Fitting a nanobody to a helix-turn-helix protein

The surface covered by this nanobody had two main parts. One was a loop running from a histidine through serine, methionine, isoleucine and serine into the start of a helix. The other lay near the C-terminus, where a short helical stretch presented an aspartate and a tyrosine. Both belonged to a helix-turn-helix type 3 domain protein from Candidatus Magnetomorum sp. HK-1.

Target sequence: MTSAQIQYELKRKGVSQKDIAKRCDVSATTISKVINHSMISHRIMKAIANAIDKDYKSVFSDYYENSV

Starting nanobody: QVQLVESGGGVVQPGRSLRLSCAASGSTSSIVDMGWYRQAPGKQRELVASIIVISGRKNYADSVKGRFTISRDNSKNTMYLQMNSLKPEDTAVYYCYARVANRIGPDLYLPENYWGQGTQVTVSS

Backbone model:
């Protein structure tokens, strides 16, 4: 998914980047950087995908092999 | 660190084919994706094709779909661009790139782009 698509889904779910940042014990800036592909973190990518109720391997497909 | 070496550029007539190669060396296990950009004189550099290393997923610019094919040989860390049905508008310097995930923490990586030297492709009637 693109950064714009992820941000749209977060807004639709009523979840802020600050909420995810608190859950992950990181700054909101770190969440923004992971959404924009400026940083990579498997733990944070999973948290973002969970927040939008989608599979993390589908949301961040650049970093994961497709499951059969 | 990753080093990229391009080859296969040249001068060809319209309708002909060229195959570009990009050999990657160094810390290649951290490469997330590789691809080709091109830059014609007086124009901005544009994405031509890319391939995600782990999944093999490919992406193409609309202007090259159906004519260009990107591929990668994992065992040789070499990426290829097969360019068929070449047109004068394909004339550009073609740059290989690799996006590398540099580890900066236990589960934190900072992406960095590496570029080849460029190879000239000229399609002239």
């Amino acid at each position: 998914m693109t950064s714009a698509q992820i941000q749209y889904e977060l807004k639709r779910k009523g979840v802020s980047q600050k909420d995810i940042a608190k859950r992950c014990d990181v700054s909101a800036t770190t969440i923004s950087k992971v959404i924009n592909h400026s940083m990579i973190s498997h733990r944070i990518m999973k948290a973002i995908a969970n927040a939008i109720d989608k599979d993390y391997k589908s949301v961040f497909s650049d970093y994961y092999e497709n499951s059969v | 660190q990753v080093q990229l070496v391009e080859s296969g550029g040249g001068v060809v007539q319209p309708g002909r084919s060229l195959r570009l190669s990009c050999a990657a060396s160094g810390s290649t296990s951290s490469i997330v994706d590789m691809g080709w950009y091109r830059q014609a004189p007086g124009k901005q550099r544009e994405l031509v094709a890319s391939i995600i290393v782990i999944s093999g997923r490919k992406n193409y610019a609309d202007s090259v779909k159906g004519r260009f094919t990107i591929s990668r040989d994992n065992s040789k860390n070499t990426m290829y661009l097969q360019m068929n049905s070449l047109k004068p508008e394909d004339t550009a310097v073609y740059y290989c790139y690799a996006r590398v995930a540099n580890r900066i923490g236990p589960d934190l990586y900072l992406p960095e782009n590496y570029w080849g030297q460029g190879t000239q492709v000229t399609v002239s009637s």

Every structure and binding outcome described here was predicted, with no laboratory measurement behind it. Residues are numbered sequentially along each chain, not by an antibody scheme.

At the start, the binder's CDR3 lay along the target loop, with Asp107, Leu108, Tyr109 and Pro111 covering target Ser38 through Arg43. Binder Val32 in CDR1, Ile52, Ile54 and Arg57 in CDR2, and Arg99 in CDR3 met target Ser61 through Glu65. Each mutant was made from the running best and compared with it, beginning with this design.

1. The first mutant changed isoleucine 54 to valine and aspartate 107 to glutamine. Ile54 had rested against target Tyr63, Tyr64 and Glu65, while Asp107 had hydrogen-bonded to target Ser41 and the backbone of His42 and Arg43. Predicted binding was greatly reduced, and the starting design stayed. No reliable pose emerged. An aspartate suits the exposed backbone amides at the start of a helix, so losing it may have been costly, but the two changes were not separated.

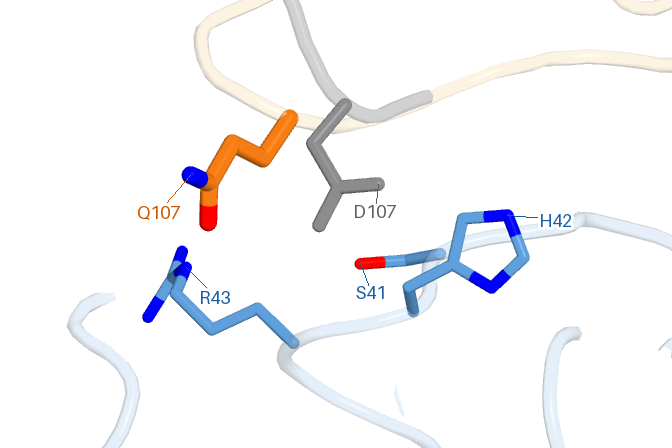
Aspartate 107 to glutamine, with the old side chain in gray, the new one in orange, and target Ser41, His42 and Arg43 in blue. Here and below, any dashes link polar atoms that lie close in one sampled model; only those that persist from model to model count as bonds in the text.

2. In CDR3, a change of leucine 108 to phenylalanine replaced a residue that had touched target Met39. The mutant came out ahead in the prediction and became the running best. The ring kept Met39 and also reached target Thr30, Ser41 and Ile44, although binder Asp107 no longer leaned on target His42. The larger hydrophobic side chain probably covered this patch more fully.

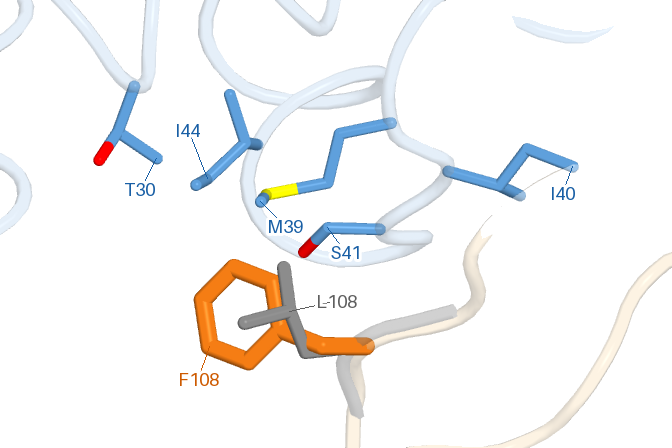
Leucine 108 to phenylalanine, among target Thr30, Met39, Ser41 and Ile44.

3. This mutant combined valine 32 to histidine, isoleucine 54 to methionine, aspartate 107 to serine and phenylalanine 108 to tyrosine. Between them, Val32 and Ile54 had covered target Asp62 through Glu65. Asp107 had held the start of the target helix, here with a salt bridge to Arg43, and Phe108 had occupied the neighboring patch. The combination was expected to reduce affinity sharply and was dropped. Its placement was uncertain, and no single change could be blamed.

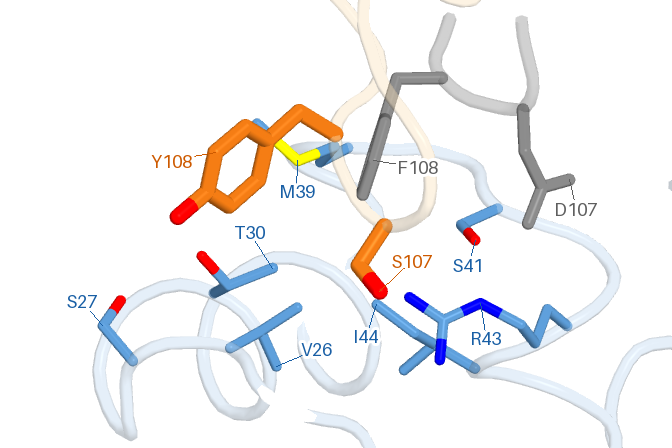
Phenylalanine 108 to tyrosine and aspartate 107 to serine, overlaid on the earlier design's pose near target Thr30, Met39, Ser41, Arg43 and Ile44.

4. A lone change of isoleucine 54 to arginine altered the CDR2 residue lying against target Tyr63, Tyr64 and Glu65. Predicted binding was reduced, so the running best stood. The arginine kept both tyrosines and hydrogen-bonded to the Tyr63 backbone, but it lost Glu65 instead of pairing with it. In this setting, the new bond apparently did not repay the altered packing.

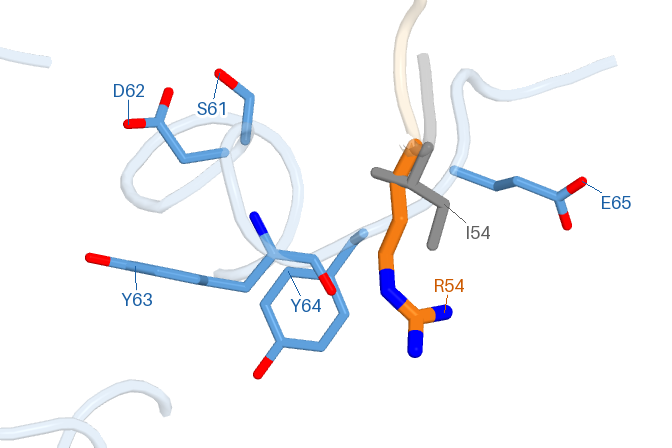
Isoleucine 54 to arginine, beside target Tyr63, Tyr64 and Glu65.

5. Isoleucine 54 to arginine was then paired with isoleucine 52 to glutamine, at a position that had touched target Asp62. Predicted binding was essentially unchanged, and neither change was kept. Gln52 still met Asp62 and Arg54 met the target tyrosines, but binder Arg57 lost its bond to target Ser61, and binder Arg99 lost its links to target Asp62 and Tyr63. Comparison with mutant 4 suggested that glutamine offset the cost of Arg54, though the contacts did not show how.

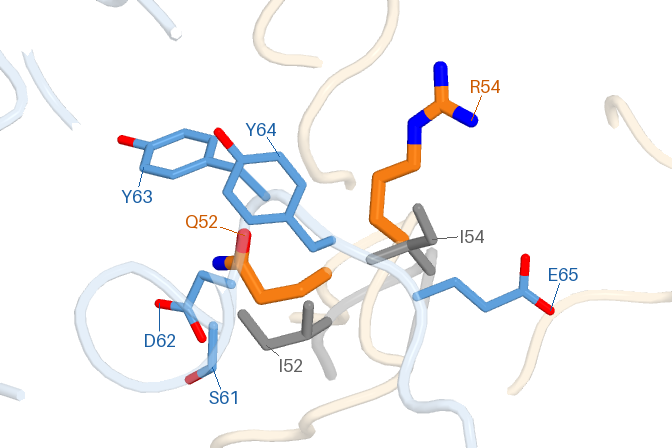
Isoleucine 54 to arginine and isoleucine 52 to glutamine, along target Ser61 through Glu65.

6. Next came arginine 99 to asparagine, where the old side chain had formed a salt bridge with target Asp62 and a hydrogen bond with Tyr63. This mutant fell far behind in the prediction and was set aside. It had no dependable pose. Because the change stood alone, arginine's reach or charge probably mattered, although the loss could not be traced to a particular bond.

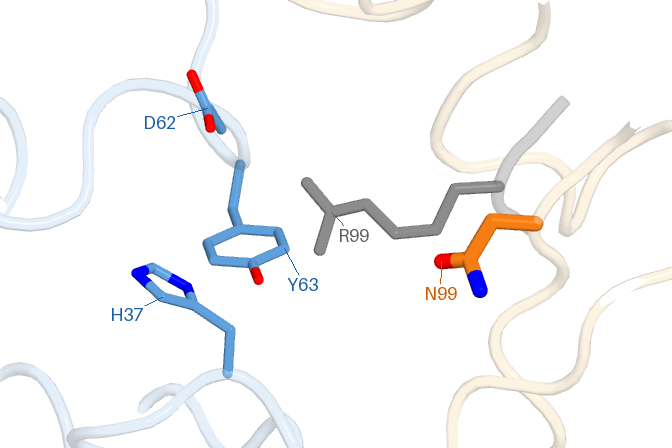
Arginine 99 to asparagine, with target His37, Asp62 and Tyr63.

7. Changing isoleucine 52 to tyrosine put a ring at the CDR2 position adjoining target Asp62. It was expected to reduce affinity and was not retained. Tyr52 kept that contact and hydrogen-bonded to target His37, while binder Ser55 and Arg57 gained contacts with Asp62. However, binder Arg99 lost its salt bridge and binder Leu110 left target Met39. The bulky ring may have shifted its neighbors at a cost exceeding those gains.

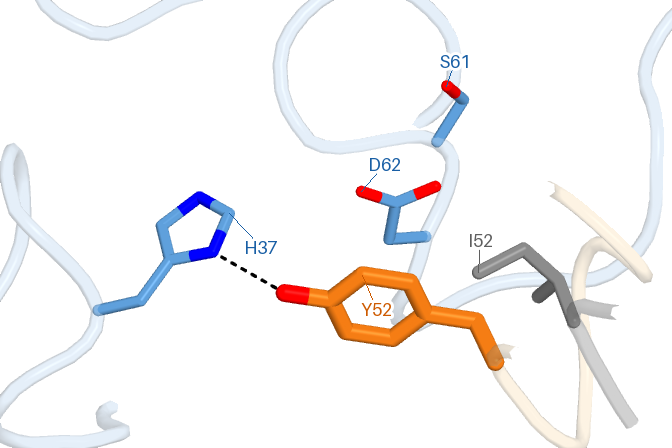
Isoleucine 52 to tyrosine, near target His37, Ser61 and Asp62.

8. The change of proline 111 to lysine involved a CDR3 residue that had sat against target Ser38. The prediction came out about level, and proline stayed. Lys111 made a backbone-to-backbone hydrogen bond with Ser38, touched target Ile40, and bonded to target Tyr63 and the His37 backbone. These gains may have been cancelled as binder Arg57 released target Ser61 and binder Arg99 released target Asp62 and Tyr63.

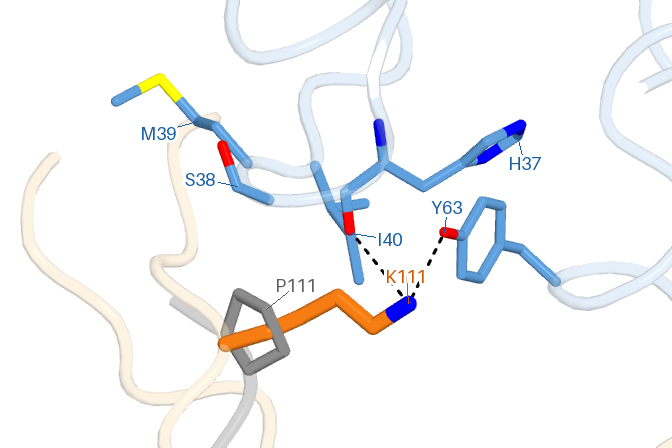
Proline 111 to lysine, facing target His37, Ser38, Ile40 and Tyr63.

9. Leucine 110 to valine shortened a CDR3 side chain that had lain against target Met39. Predicted binding was about the same, leaving the running best in place. Valine only grazed target Ser38, while binder Asp107 regained its packing with target His42. The Met39 contact from this position therefore seemed to contribute little.

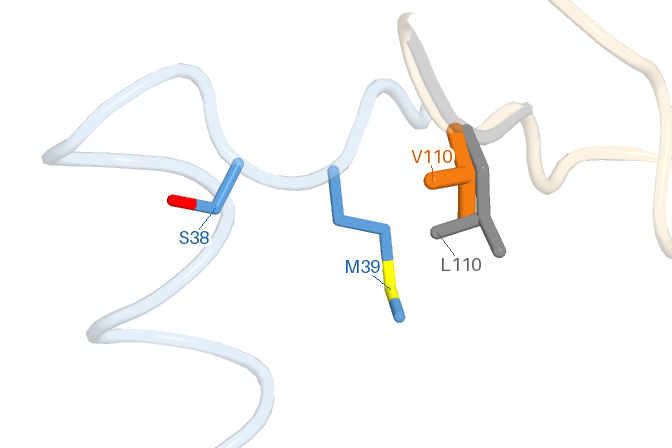
Leucine 110 to valine, next to target Ser38 and Met39.

10. Proline 111 to glutamine again replaced the residue beside target Ser38. Predicted binding was greatly reduced, and the change was discarded. Yet glutamine made the same contacts that lysine had, with target His37, Ser38, Ile40 and Tyr63. The contacts did not explain this result, a reminder that extra hydrogen bonds in a model need not improve it.

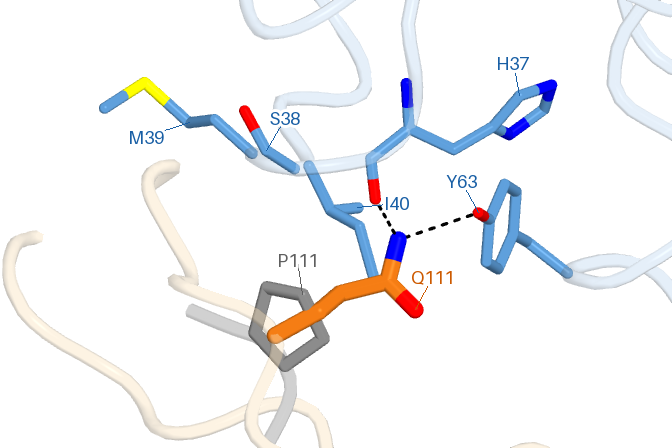
Proline 111 to glutamine, with target His37 through Ile40 and Tyr63.

11. Alanine 101 to valine accompanied proline 111 to histidine in CDR3. Ala101 had just brushed target Ile40, and Pro111 had met target Ser38. The pair came out far behind in the prediction and was not carried forward. Crowding near the target loop was possible, but without a trustworthy pose neither change could be singled out.

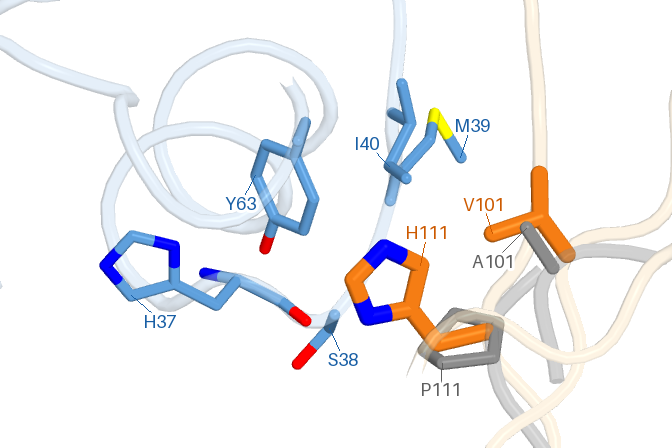
Proline 111 to histidine and alanine 101 to valine, near target His37, Ser38, Ile40 and Tyr63.

12. Another pair changed isoleucine 54 to alanine and tyrosine 109 to arginine. Ile54 had covered target Tyr63 through Glu65, while Tyr109 had lain against target Ile40 and paired with its backbone. A large loss of affinity was predicted, so both old residues stayed. The binder could not be placed with confidence. Removing nonpolar surface from both parts of the interface at once was a plausible cause.

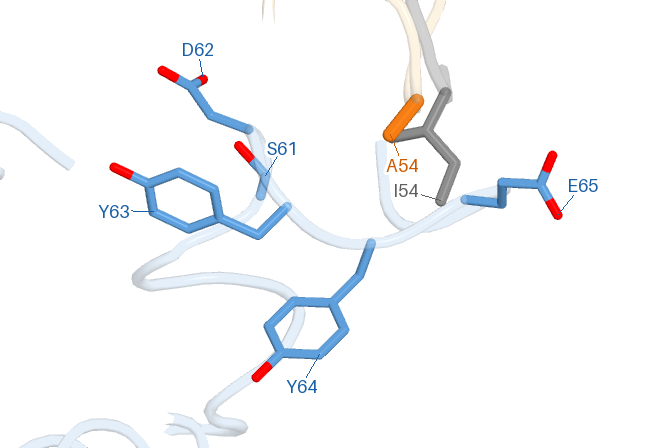
Isoleucine 54 to alanine, opposite target Tyr63, Tyr64 and Glu65.

13. Isoleucine 52 to glutamine was combined with proline 111 to leucine, at positions that had touched target Asp62 and Ser38, respectively. Predicted binding was improved, and both changes entered the running best. Gln52 stayed against Asp62, while Leu111 bonded to the Ser38 backbone and nestled against target Ser38 and Ile40. Binder Ser55 gained a hydrogen bond to Asp62, Arg57 lost its bond to target Ser61, and Arg99 exchanged target Asp62 and Tyr63 for the His37 backbone. Leucine offers the backbone NH that proline lacks without bringing a polar side chain next to Ile40. That may have helped, although its effect was not separated from that of Gln52.

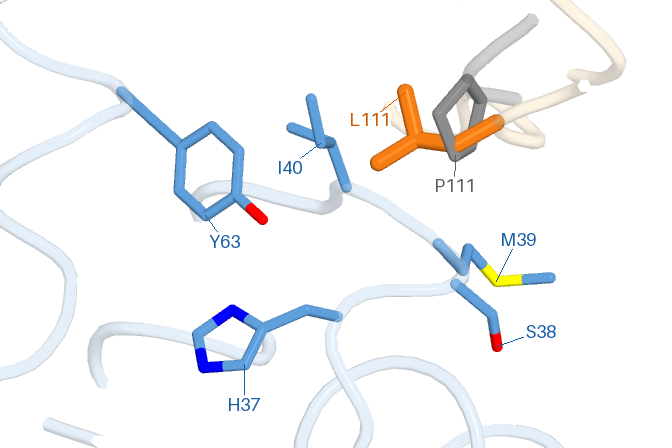
Proline 111 to leucine, alongside target Ser38, Met39 and Ile40.

14. This mutant changed glutamine 52 to serine, isoleucine 54 to arginine, arginine 57 to histidine and leucine 111 to valine. Gln52 had touched target Asp62, Arg57 had formed a salt bridge with it, Ile54 had covered target Tyr63 through Glu65, and Leu111 had held target Ser38 and Ile40. The set was expected to enhance affinity and became the running best. Ser52 hydrogen-bonded to Asp62 as binder Ser55 gave up that bond, and His57 scarcely reached it. Arg54 lay against the target tyrosines, Val111 preserved leucine's contacts, and binder Arg99 recovered its bond to target Tyr63. Smaller neighbors may have accommodated Arg54 better than in mutant 4, but the credit belonged to the whole set.

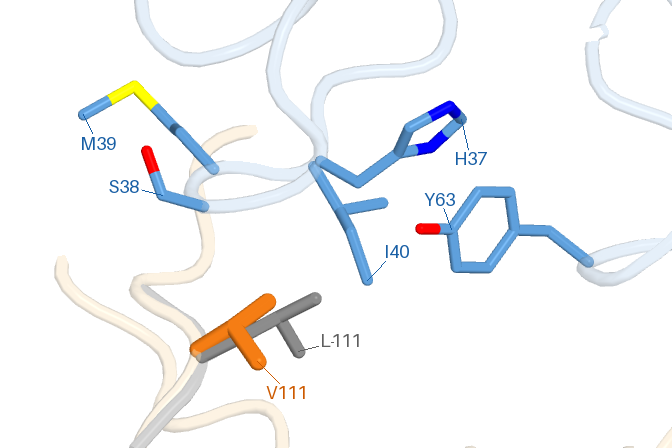
Leucine 111 to valine, by target His37 through Ile40 and Tyr63.

15. Aspartate 107 to arginine came with tyrosine 109 to phenylalanine. Asp107 had bonded to target Ser41, His42 and Arg43, and Tyr109 had paired with target Ile40. In the prediction this mutant finished far behind, and the running best held. Phe109 reproduced the tyrosine's contacts, whereas Arg107 lost the hydrogen bonds and only skimmed Ile40 and Ser41. That pointed to position 107 as the likelier cause, since a long, positive side chain is poorly suited to capping the start of a helix.

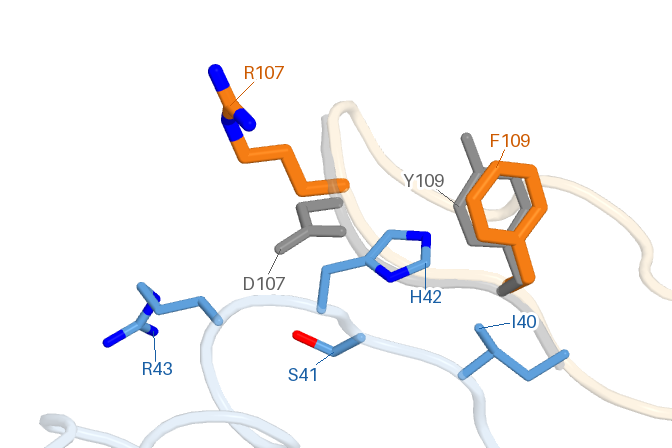
Aspartate 107 to arginine and tyrosine 109 to phenylalanine, with target Ile40 through Arg43.

16. Serine 52 to isoleucine, arginine 54 to isoleucine and valine 111 to proline restored starting residues, alongside phenylalanine 108 to methionine. On the target, Ser52 had bonded to Asp62, Arg54 had met Tyr63 and Tyr64, Val111 had held Ser38 and Ile40, and Phe108 had touched Ser41 and Ile44. Predicted binding dropped steeply, and none of the changes was kept. No convincing pose was found. Losing both the ring at 108 and the backbone NH at 111 may have contributed, but neither was tested alone here.

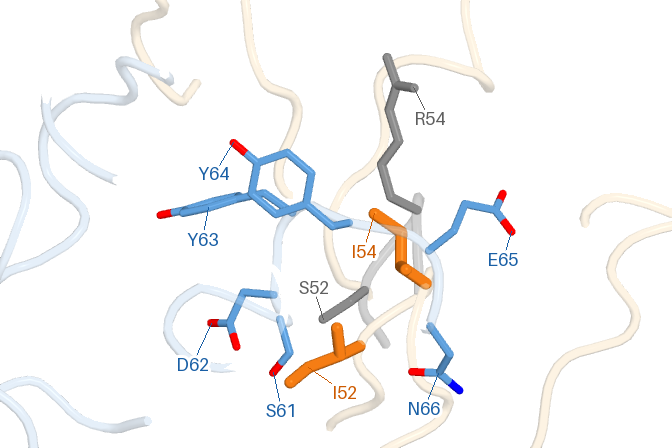
Arginine 54 to isoleucine and serine 52 to isoleucine, beside target Ser61 through Asn66.

The best design overall was mutant 14. Relative to the start, it carried isoleucine 52 to serine, isoleucine 54 to arginine, arginine 57 to histidine, leucine 108 to phenylalanine and proline 111 to valine. It came out far ahead of the starting nanobody in the prediction, with moderate confidence in its modelled interface.

Final nanobody: QVQLVESGGGVVQPGRSLRLSCAASGSTSSIVDMGWYRQAPGKQRELVASISVRSGHKNYADSVKGRFTISRDNSKNTMYLQMNSLKPEDTAVYYCYARVANRIGPDFYLVENYWGQGTQVTVSS

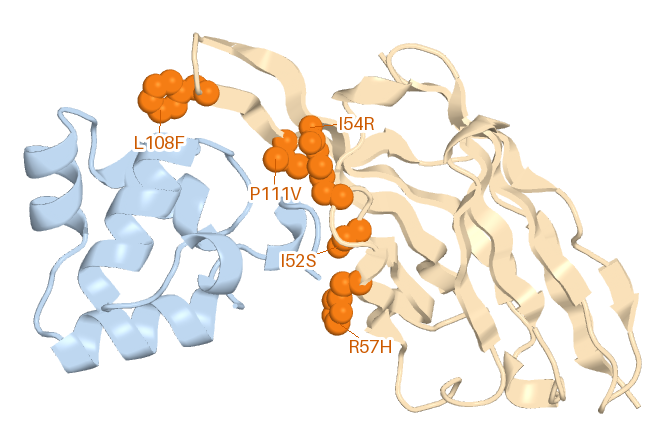
The whole final complex, with the target in pale blue, the binder in pale orange, and side chains that differ from the start as orange spheres.

Along the target loop and the helix after it, the predictions favored a CDR3 that joined backbone pairing to hydrophobic contact. This meant an aspartate at binder position 107 to cap target Ser41 through Arg43, and a phenylalanine at 108 reaching target Ile44, the only change that improved the running best on its own. Binder Tyr109 paired with the backbone of target Ile40, and the leading designs had a nonpolar leucine or valine at 111, bonded to the backbone of target Ser38.

Around target Asp62 and Tyr63, the predictions favored keeping binder Arg99, even though its salt bridge proved dispensable. The leading designs also had a polar, nonaromatic residue at 52 and a side chain at 54 large enough to lie against the target tyrosines, with arginine acceptable there only alongside other changes. The single changes to avoid were asparagine at 99, tyrosine at 52 and glutamine at 111. Every mutant that replaced binder Asp107 or Tyr109 also fell far behind in the prediction, though always with another change present.